Biochemist: How does a small protein grip a helical surface that is mostly greasy but dotted with polar groups and lysines? That is the problem posed by our target, a DUF4870 domain-containing protein from a Chloroflexota bacterium.

The target sequence: MENKSELIEQLQSLIAIKILHAIALSFSFLYGPLTGLAWIIICLKNKKFEWDASTNTINFTALVVFLVLVWTKRLLDKKIETIKSKLAG

The starting binder, an 81-residue minibinder with two helices: PIIAIADIVFSKVGPPLLGVLFELLEIVLNPENEEELEEILEKVDQIEYIFYAIIFKIFFKLIEEEEEEEEEEEEEEEEED

This is the structural model for those sequences.
């Protein structure tokens, strides 16, 4: 998979995956870290912790998804840079 | 209530985010040249950053508005009693 035509097809596929990944990452950001930060701020402002199992389950699940997607973003970016480097050379 | 506000942000921001990203995806699948792929790669990173800022701003604006409405309702109920 070292000729230019094959490298361009791989880059094409990786960028398409990155676009779809960006959608998932944006929504997990909303429901994970932002929602969790808002919950913490409200708890500190009201000086009490109100536990809601359904809300906290959604928040924790989205936080885990967000962290996985951040890690896979790093892997995708590494693969993309490797292919760009091969195309330059 | 926090999740309900997140749902409102999703409904406001989701459609334009999906629209822009799917337009970029169509170009990636049928590029005119190699330079177009590089442009799309840079645009994806920029769009992510911009939408994170928009999501953050709208989300906390709506949370502040919800807290103000709840405080006004509680004060009015206490006065009527």

Structural biologist: Every structure and binding outcome here is a computer prediction, with nothing measured. Each round makes replacements in the incumbent, the best binder so far, and they carry forward only if predicted binding improves.

Biochemist: The first round is p.Ile3Tyr, p.Asp7Ser and p.Phe60Pro. In the binder's first helix, Ile3 touches target Thr55 and Asp7 hydrogen-bonds to target Tyr31. In its second, Phe60 meets target Leu37 and Ala38. How does the variant compare?

Structural biologist: It is predicted to bind more weakly. Tyr3 reaches further, to target Tyr31 and Ile58, but Ser7 loses the hydrogen bond and Pro60 makes no lasting contact. Proline may also disturb the helix, though the causes cannot be separated.

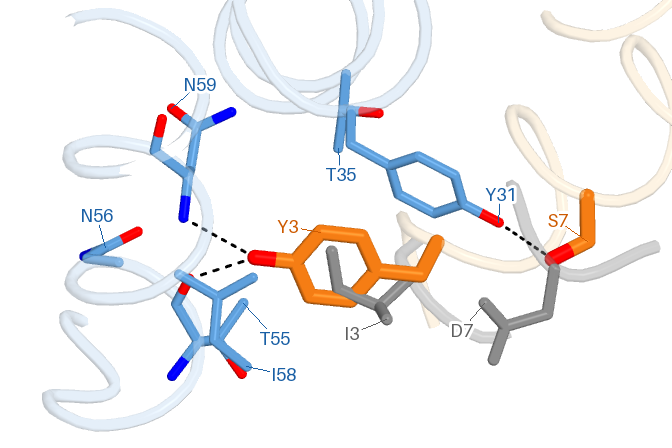
The sites of p.Ile3Tyr and p.Asp7Ser by target Tyr31, Thr35, Thr55 and Ile58, with old side chains gray, new ones orange and target residues blue. Dashes in these pictures mark polar contacts in a single prediction; the discussion ignores those that don't recur across predictions.

Biochemist: Loop residue Glu32 has no stable contact, and Ile63 grazes target Ala38 and Ile42. True or false: p.Glu32Ser with p.Ile63Phe weakens binding?

Structural biologist: False; predicted binding barely shifts. Ser32 stays clear, while Phe63 settles against target Ala38, Ile41 and Ile42. The added packing brings no evident gain.

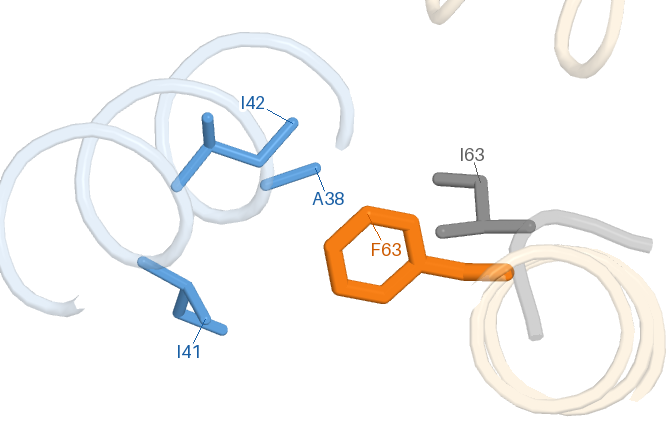
The p.Ile63Phe site with target Ala38, Ile41 and Ile42.

Biochemist: Now p.Ile63Phe comes with p.Ile2Pro, where Ile2 lies against target Thr35, Ala38, Trp39 and Ile42. Keep or toss?

Structural biologist: Keep both; predicted binding improves, making this the incumbent. Pro2 retains all but Thr35, and Phe63 sits as before. Proline suits the start of a helix and may steady it. Given the previous round, the gain probably comes from Pro2 or the pairing.

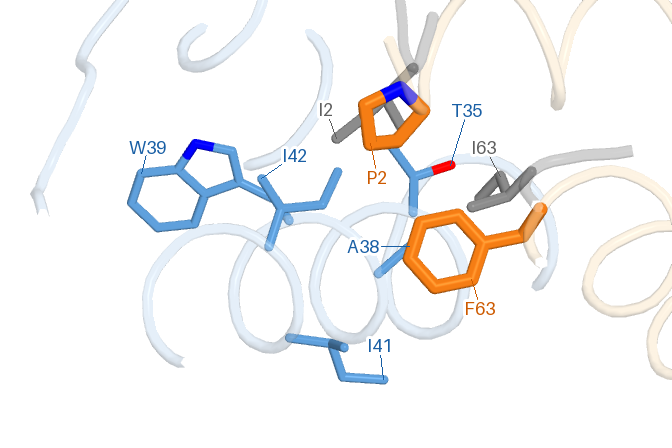
The p.Ile2Pro and p.Ile63Phe sites with target Ala38, Trp39, Ile41 and Ile42.

Biochemist: Ala6 sits against target Leu30 and Tyr31, and Phe10 against target Phe27 and Tyr31. What do p.Ala6Leu and p.Phe10Leu do to recognition?

Structural biologist: Recognition is predicted to suffer. Leu6 keeps both partners, but Leu10 holds only Phe27, and binder Asp7 loses its hydrogen bond. Extra bulk at 6 or the missing ring at 10 may unsettle this helix's fit.

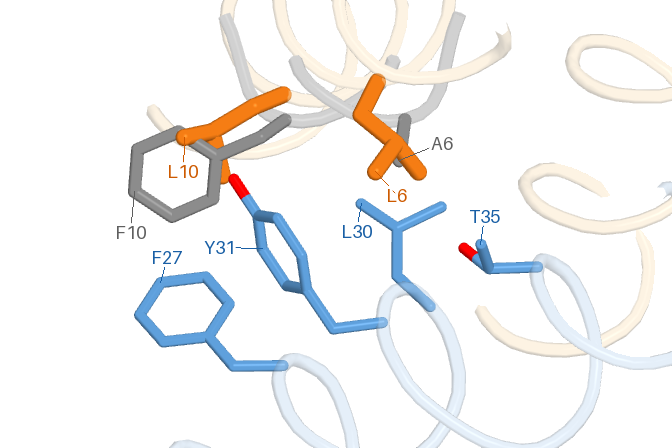
The p.Ala6Leu and p.Phe10Leu sites with target Phe27, Leu30 and Tyr31.

Biochemist: Next are p.Phe56Tyr, p.Phe59Asn and p.Phe60Tyr. All three rings touch target Leu34; Phe59 also meets target Leu30 and Ala38, and Phe60 target Leu37. How does binding compare?

Structural biologist: It is modelled as weaker. Tyr56 stays on Leu34, Asn59 only brushes the leucines, and Tyr60 disengages. A short polar amide covers a greasy patch poorly, so I suspect Asn59.

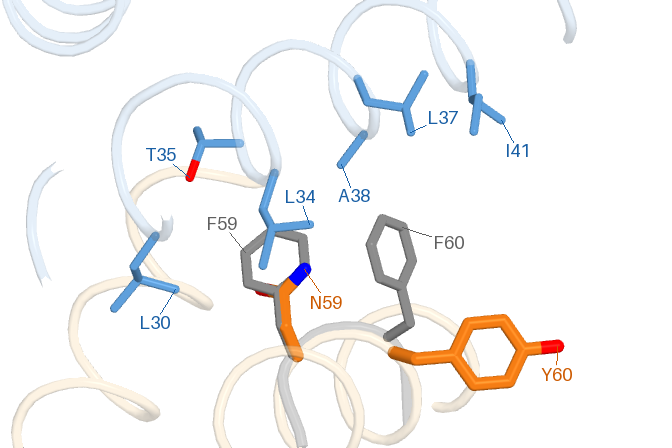
The p.Phe59Asn and p.Phe60Tyr sites with target Leu30, Leu34, Leu37 and Ala38.

Biochemist: Take p.Phe60Tyr with p.Val28Ile and p.Glu34Leu. Val28 touches target Ile15 and Gln12, hydrogen-bonding to the latter through its backbone; Glu34 pairs with target Lys4 and touches target Ile8. True or false: binding weakens?

Structural biologist: False; the prediction hardly moves. Ile28 keeps the backbone bond and Ile15, Leu34 trades the salt bridge for target Leu87, and Tyr60 again disengages. That suggests Tyr60 was not the previous round's main problem.

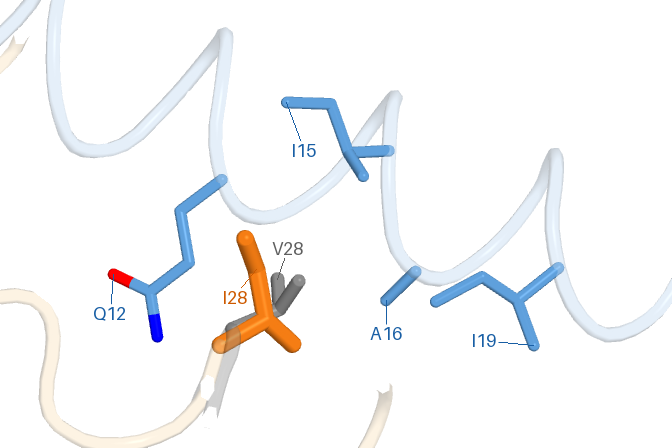
The p.Val28Ile site with target Gln12, Ile15, Ala16 and Ile19.

Biochemist: Phe60 still rests on its two target leucines, and Glu67 forms a salt bridge with target Lys45. Keep or toss p.Phe60Arg with p.Glu67Lys?

Structural biologist: Toss; predicted binding worsens. Neither new residue holds a contact. Losing the ring's contacts was just tolerated, so charge is the likelier cause: arginine suits leucines poorly, and Lys67 may repel target Lys45.

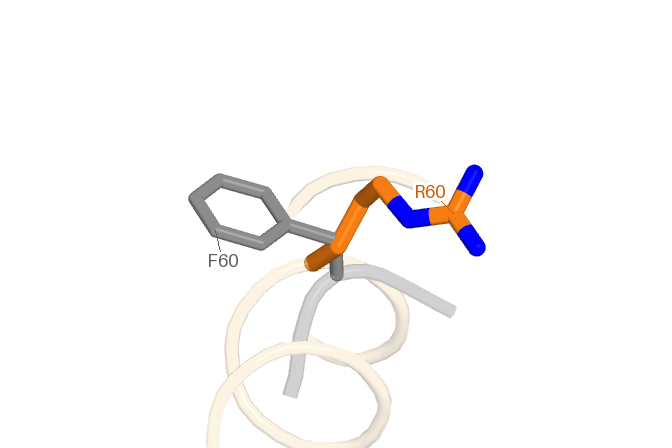
The p.Phe60Arg site, with the old binder laid onto the new pose and no target residue close enough to draw.

Biochemist: How do p.Leu24Met, p.Glu48Leu and p.Phe60Val affect recognition? Besides Phe60's leucine contacts, Leu24 skims target Ile19, and Glu48 touches target Ala22 and pairs with target Lys73.

Structural biologist: It looks essentially the same in the prediction. Met24 remains marginal, Leu48 keeps Ala22 without the salt bridge, and Val60 loses contact. Both that bridge and that ring seem dispensable.

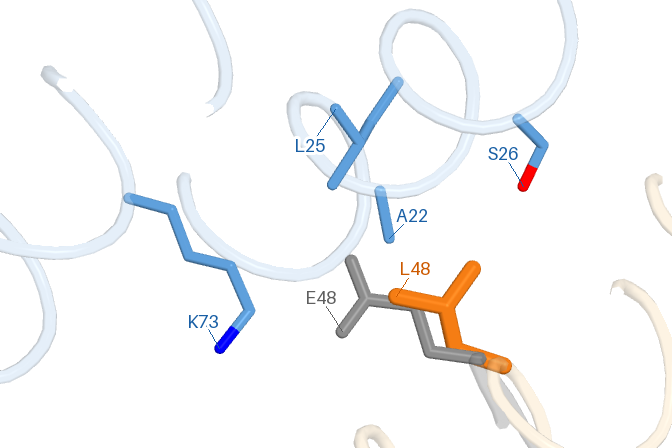
The p.Glu48Leu site with target Ala22, Leu25, Ser26 and Lys73.

Biochemist: Leu18 contacts target Ile23, while Glu70 has no regular partner. How does the variant with p.Leu18Ile and p.Glu70Lys bind?

Structural biologist: More tightly, by prediction, so it becomes the incumbent. Ile18 touches both Ile23 and target Phe27, and binder Phe22 picks up target Leu20. The branched side chain may fit better, though Lys70, still without a partner, could help by offsetting the acidic tail's charge.

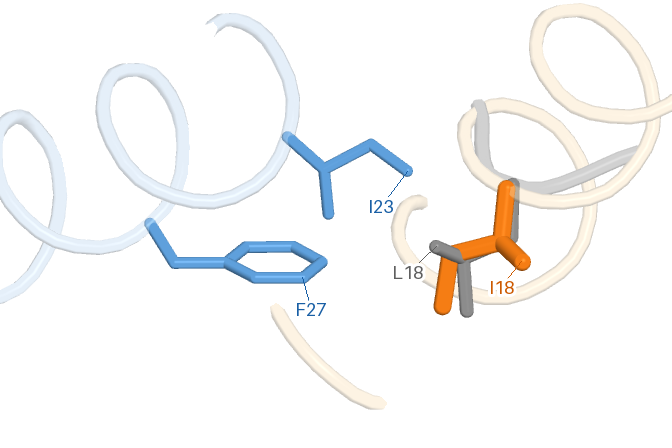
The p.Leu18Ile site with target Ile23 and Phe27.

Biochemist: Leu17 touches target Phe27, Leu25 target Ala16 and Ile19, and Tyr52 target Leu25, Ser26 and Phe29. True or false: p.Leu17Tyr, p.Leu25Tyr and p.Tyr52Met together weaken binding?

Structural biologist: False; predicted binding strengthens, and all three enter the incumbent. Tyr17 keeps Phe27 and hydrogen-bonds to target Ser26 and the backbone of target Ala22. Tyr25 keeps the same partners, and Met52 retains Ser26 and Phe29. Satisfying polar groups amid greasy ones plausibly helps, with flexible methionine perhaps making room, but no replacement is isolated.

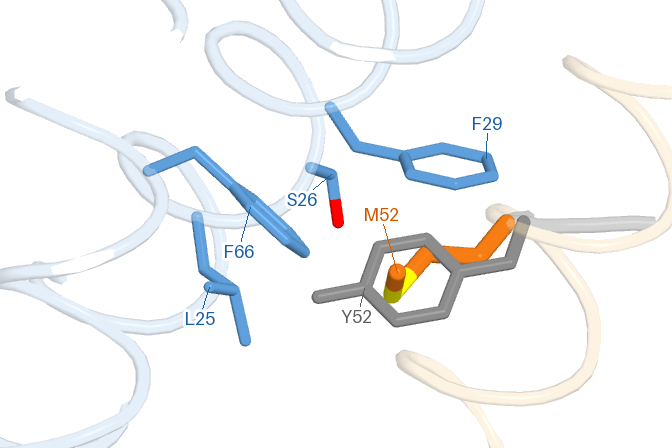
The p.Tyr52Met site with target Leu25, Ser26, Phe29 and Phe66.

Biochemist: Val28 still meets target Gln12 and Ile15, and terminal Asp81 has no settled contact. Keep or toss p.Val28Ala with p.Asp81Asn?

Structural biologist: Keep; modelled binding improves, and this is now the incumbent. Ala28 preserves the backbone bond and Ile15, while Asn81 stays free. Binder Leu21 gains target Ile19, and binder Ile40 gains Ile15. A smaller side chain may let the helices settle closer, though the contacts leave the cause uncertain.

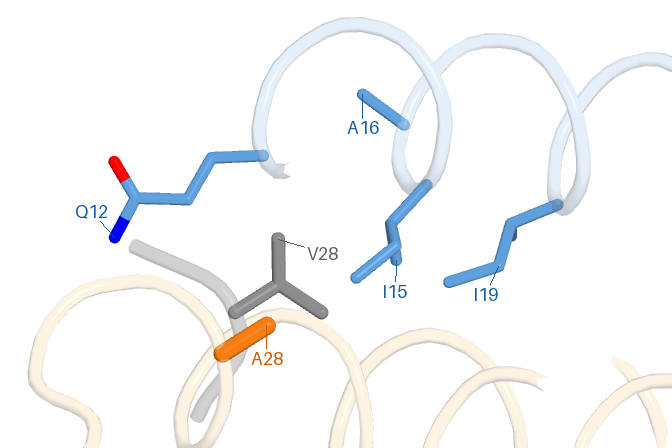
The p.Val28Ala site with target Gln12, Ile15, Ala16 and Ile19.

Biochemist: What happens to recognition with p.Phe59Tyr and p.Glu76Ala? Phe59 covers target Leu30, Leu34 and Ala38; Glu76 is unengaged.

Structural biologist: Predicted recognition is about the same. Tyr59 covers the same trio and Ala76 stays out of contact. The ring probably does the work, with or without a hydroxyl.

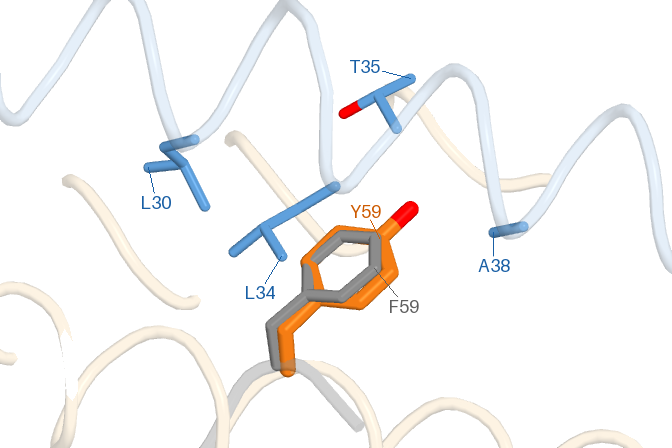
The p.Phe59Tyr site with target Leu30, Leu34, Thr35 and Ala38.

Biochemist: Now p.Phe59Tyr comes with p.Leu29Met, where Leu29's backbone hydrogen-bonds to target Gln12. How does that compare?

Structural biologist: It is expected to bind much as the incumbent does. Met29 rests against Gln12 without the bond, and Tyr59 again keeps its partners. That particular bond appears to matter little.

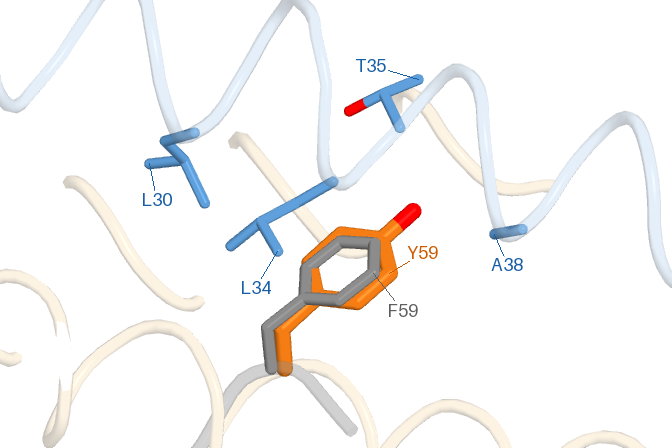
The p.Phe59Tyr site with target Leu30, Leu34, Thr35 and Ala38.

Biochemist: Asp7 bonds to target Tyr31, and Glu34 to target Lys4. True or false: p.Asp7Asn with p.Glu34Leu weakens binding?

Structural biologist: False; the prediction is largely unchanged. Asn7 keeps the hydrogen bond, which apparently needs no charge. Binder Leu34 again finds target Leu87, perhaps compensating for the lost salt bridge.

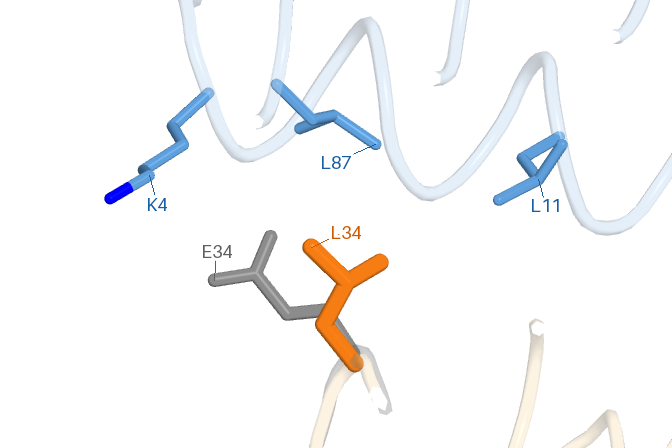
The p.Glu34Leu site with target Lys4, Leu11 and Leu87.

Biochemist: Ile3 touches target Thr35 and Thr55, Leu41 target Leu11, Ile15, Lys18 and Ile80, and Phe60 its usual leucines. Keep or toss p.Ile3Leu, p.Leu41Ala and p.Phe60Met?

Structural biologist: Either, as predicted binding is unaffected; the incumbent stays. Leu3 shifts to target Tyr31 and Ile58, Ala41 retains only Lys18, and Met60 just brushes target Leu34. The contacts do not explain why so much lost packing costs so little.

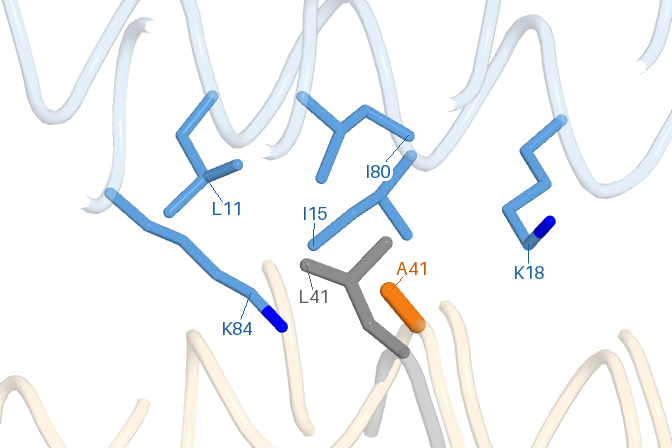
The p.Leu41Ala site with target Leu11, Ile15, Lys18 and Ile80.

Biochemist: With Glu34 on target Lys4 and Phe60 on target Leu34 and Leu37, how do p.Glu34Asp and p.Phe60Trp affect recognition?

Structural biologist: It is computed to be much the same. Asp34 keeps the salt bridge, and Trp60 spreads further, onto target Ala38 and Ile41. Extra coverage here seems to buy little.

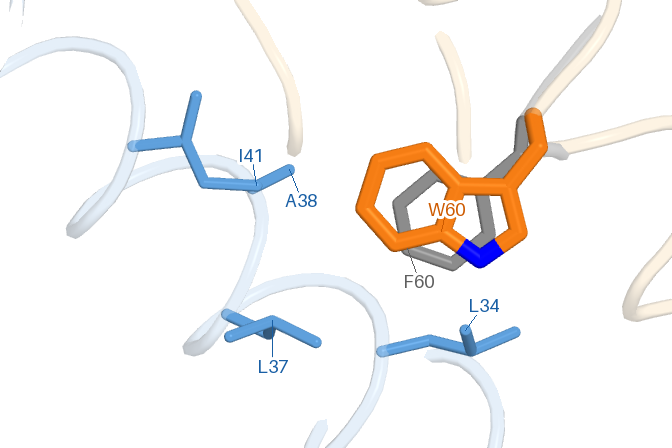
The p.Phe60Trp site with target Leu34, Leu37, Ala38 and Ile41.

Biochemist: Consider p.Ile3Leu, p.Ala6Val and p.Phe59Ala. Ile3 meets the two target threonines, Ala6 target Leu30 and Tyr31, and Phe59 target Leu30, Leu34 and Ala38. How does the variant bind?

Structural biologist: Far more weakly, in the prediction. Leu3 touches only Tyr31, Val6 keeps its partners, and Ala59 holds only Leu34. Binder Val9 also loses Leu30. Leu3 was tolerated earlier, so I suspect a hollow at 59, crowding at 6, or both.

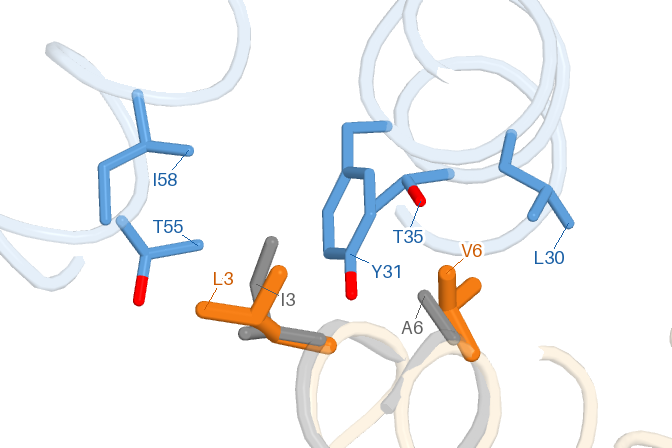
The p.Ile3Leu and p.Ala6Val sites with target Leu30, Tyr31, Thr35 and Thr55.

Biochemist: Asp7 has its bond to target Tyr31, and Glu71 pairs with target Lys45. True or false: p.Asp7Asn with p.Glu71Leu weakens binding?

Structural biologist: False; predicted binding stays about level. Asn7 again keeps the bond. Leu71 loses contact, but binder Glu67 still pairs with Lys45 and may suffice.

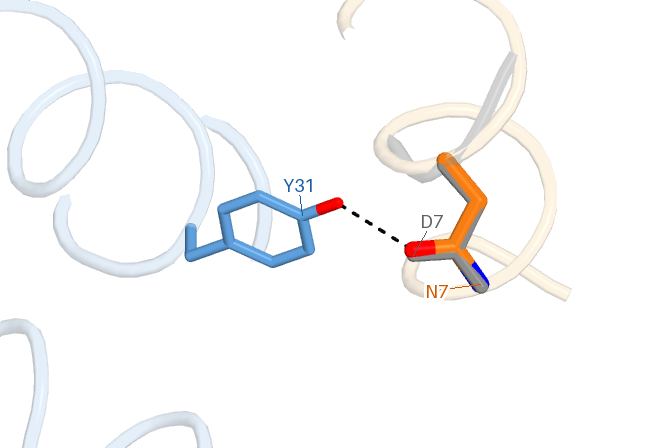
The p.Asp7Asn site with target Tyr31.

Biochemist: Which design is best overall?

Structural biologist: The incumbent from round eleven, with a confidently modelled interface and far better predicted binding than the start. It carries p.Ile2Pro, p.Leu17Tyr, p.Leu18Ile, p.Leu25Tyr, p.Val28Ala, p.Tyr52Met, p.Ile63Phe, p.Glu70Lys and p.Asp81Asn.

Its sequence: PPIAIADIVFSKVGPPYIGVLFELYEIALNPENEEELEEILEKVDQIEYIFMAIIFKIFFKLFEEEEEEKEEEEEEEEEEN

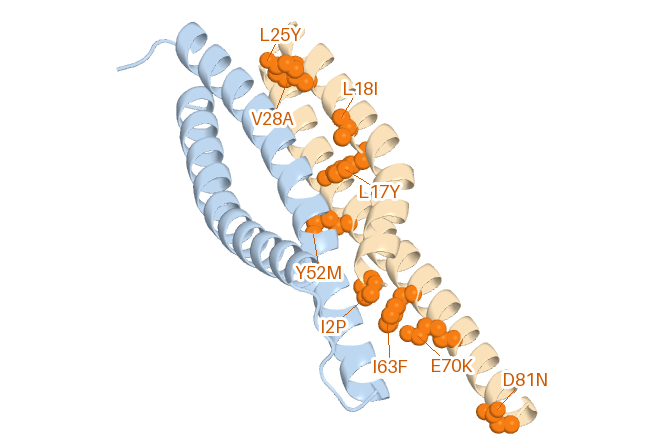
The final complex, with the target pale blue, the binder pale orange and side chains that differ from the start as orange spheres.

Biochemist: So what does this target want from a binder?

Structural biologist: The predictions favor a long nonpolar face with a few well-placed hydrogen bonds, though replacements came in groups, so individual roles are inferred. Around target Phe27, Leu30, Tyr31 and Leu34, they favor an aromatic ring at binder 59, small alanine at 6, phenylalanine at 10, and aspartate or asparagine at 7. Binder Pro2 and Phe63 cover target Ala38 and Ile42.

Further along, they favor Tyr17 bonding to target Ser26 and Ala22, with Met52 nearby, Ile18 on target Ile23, Tyr25 on target Ala16 and Ile19, and small Ala28 by target Gln12 and Ile15. Binder 60 accepts varied uncharged side chains, and the salt bridges from 34, 48 and 71 each appear expendable.

They argue against small or short polar side chains at 59, bulk at 6, proline within the second helix, and positive charges at 60 and 67, where the target offers leucines and Lys45.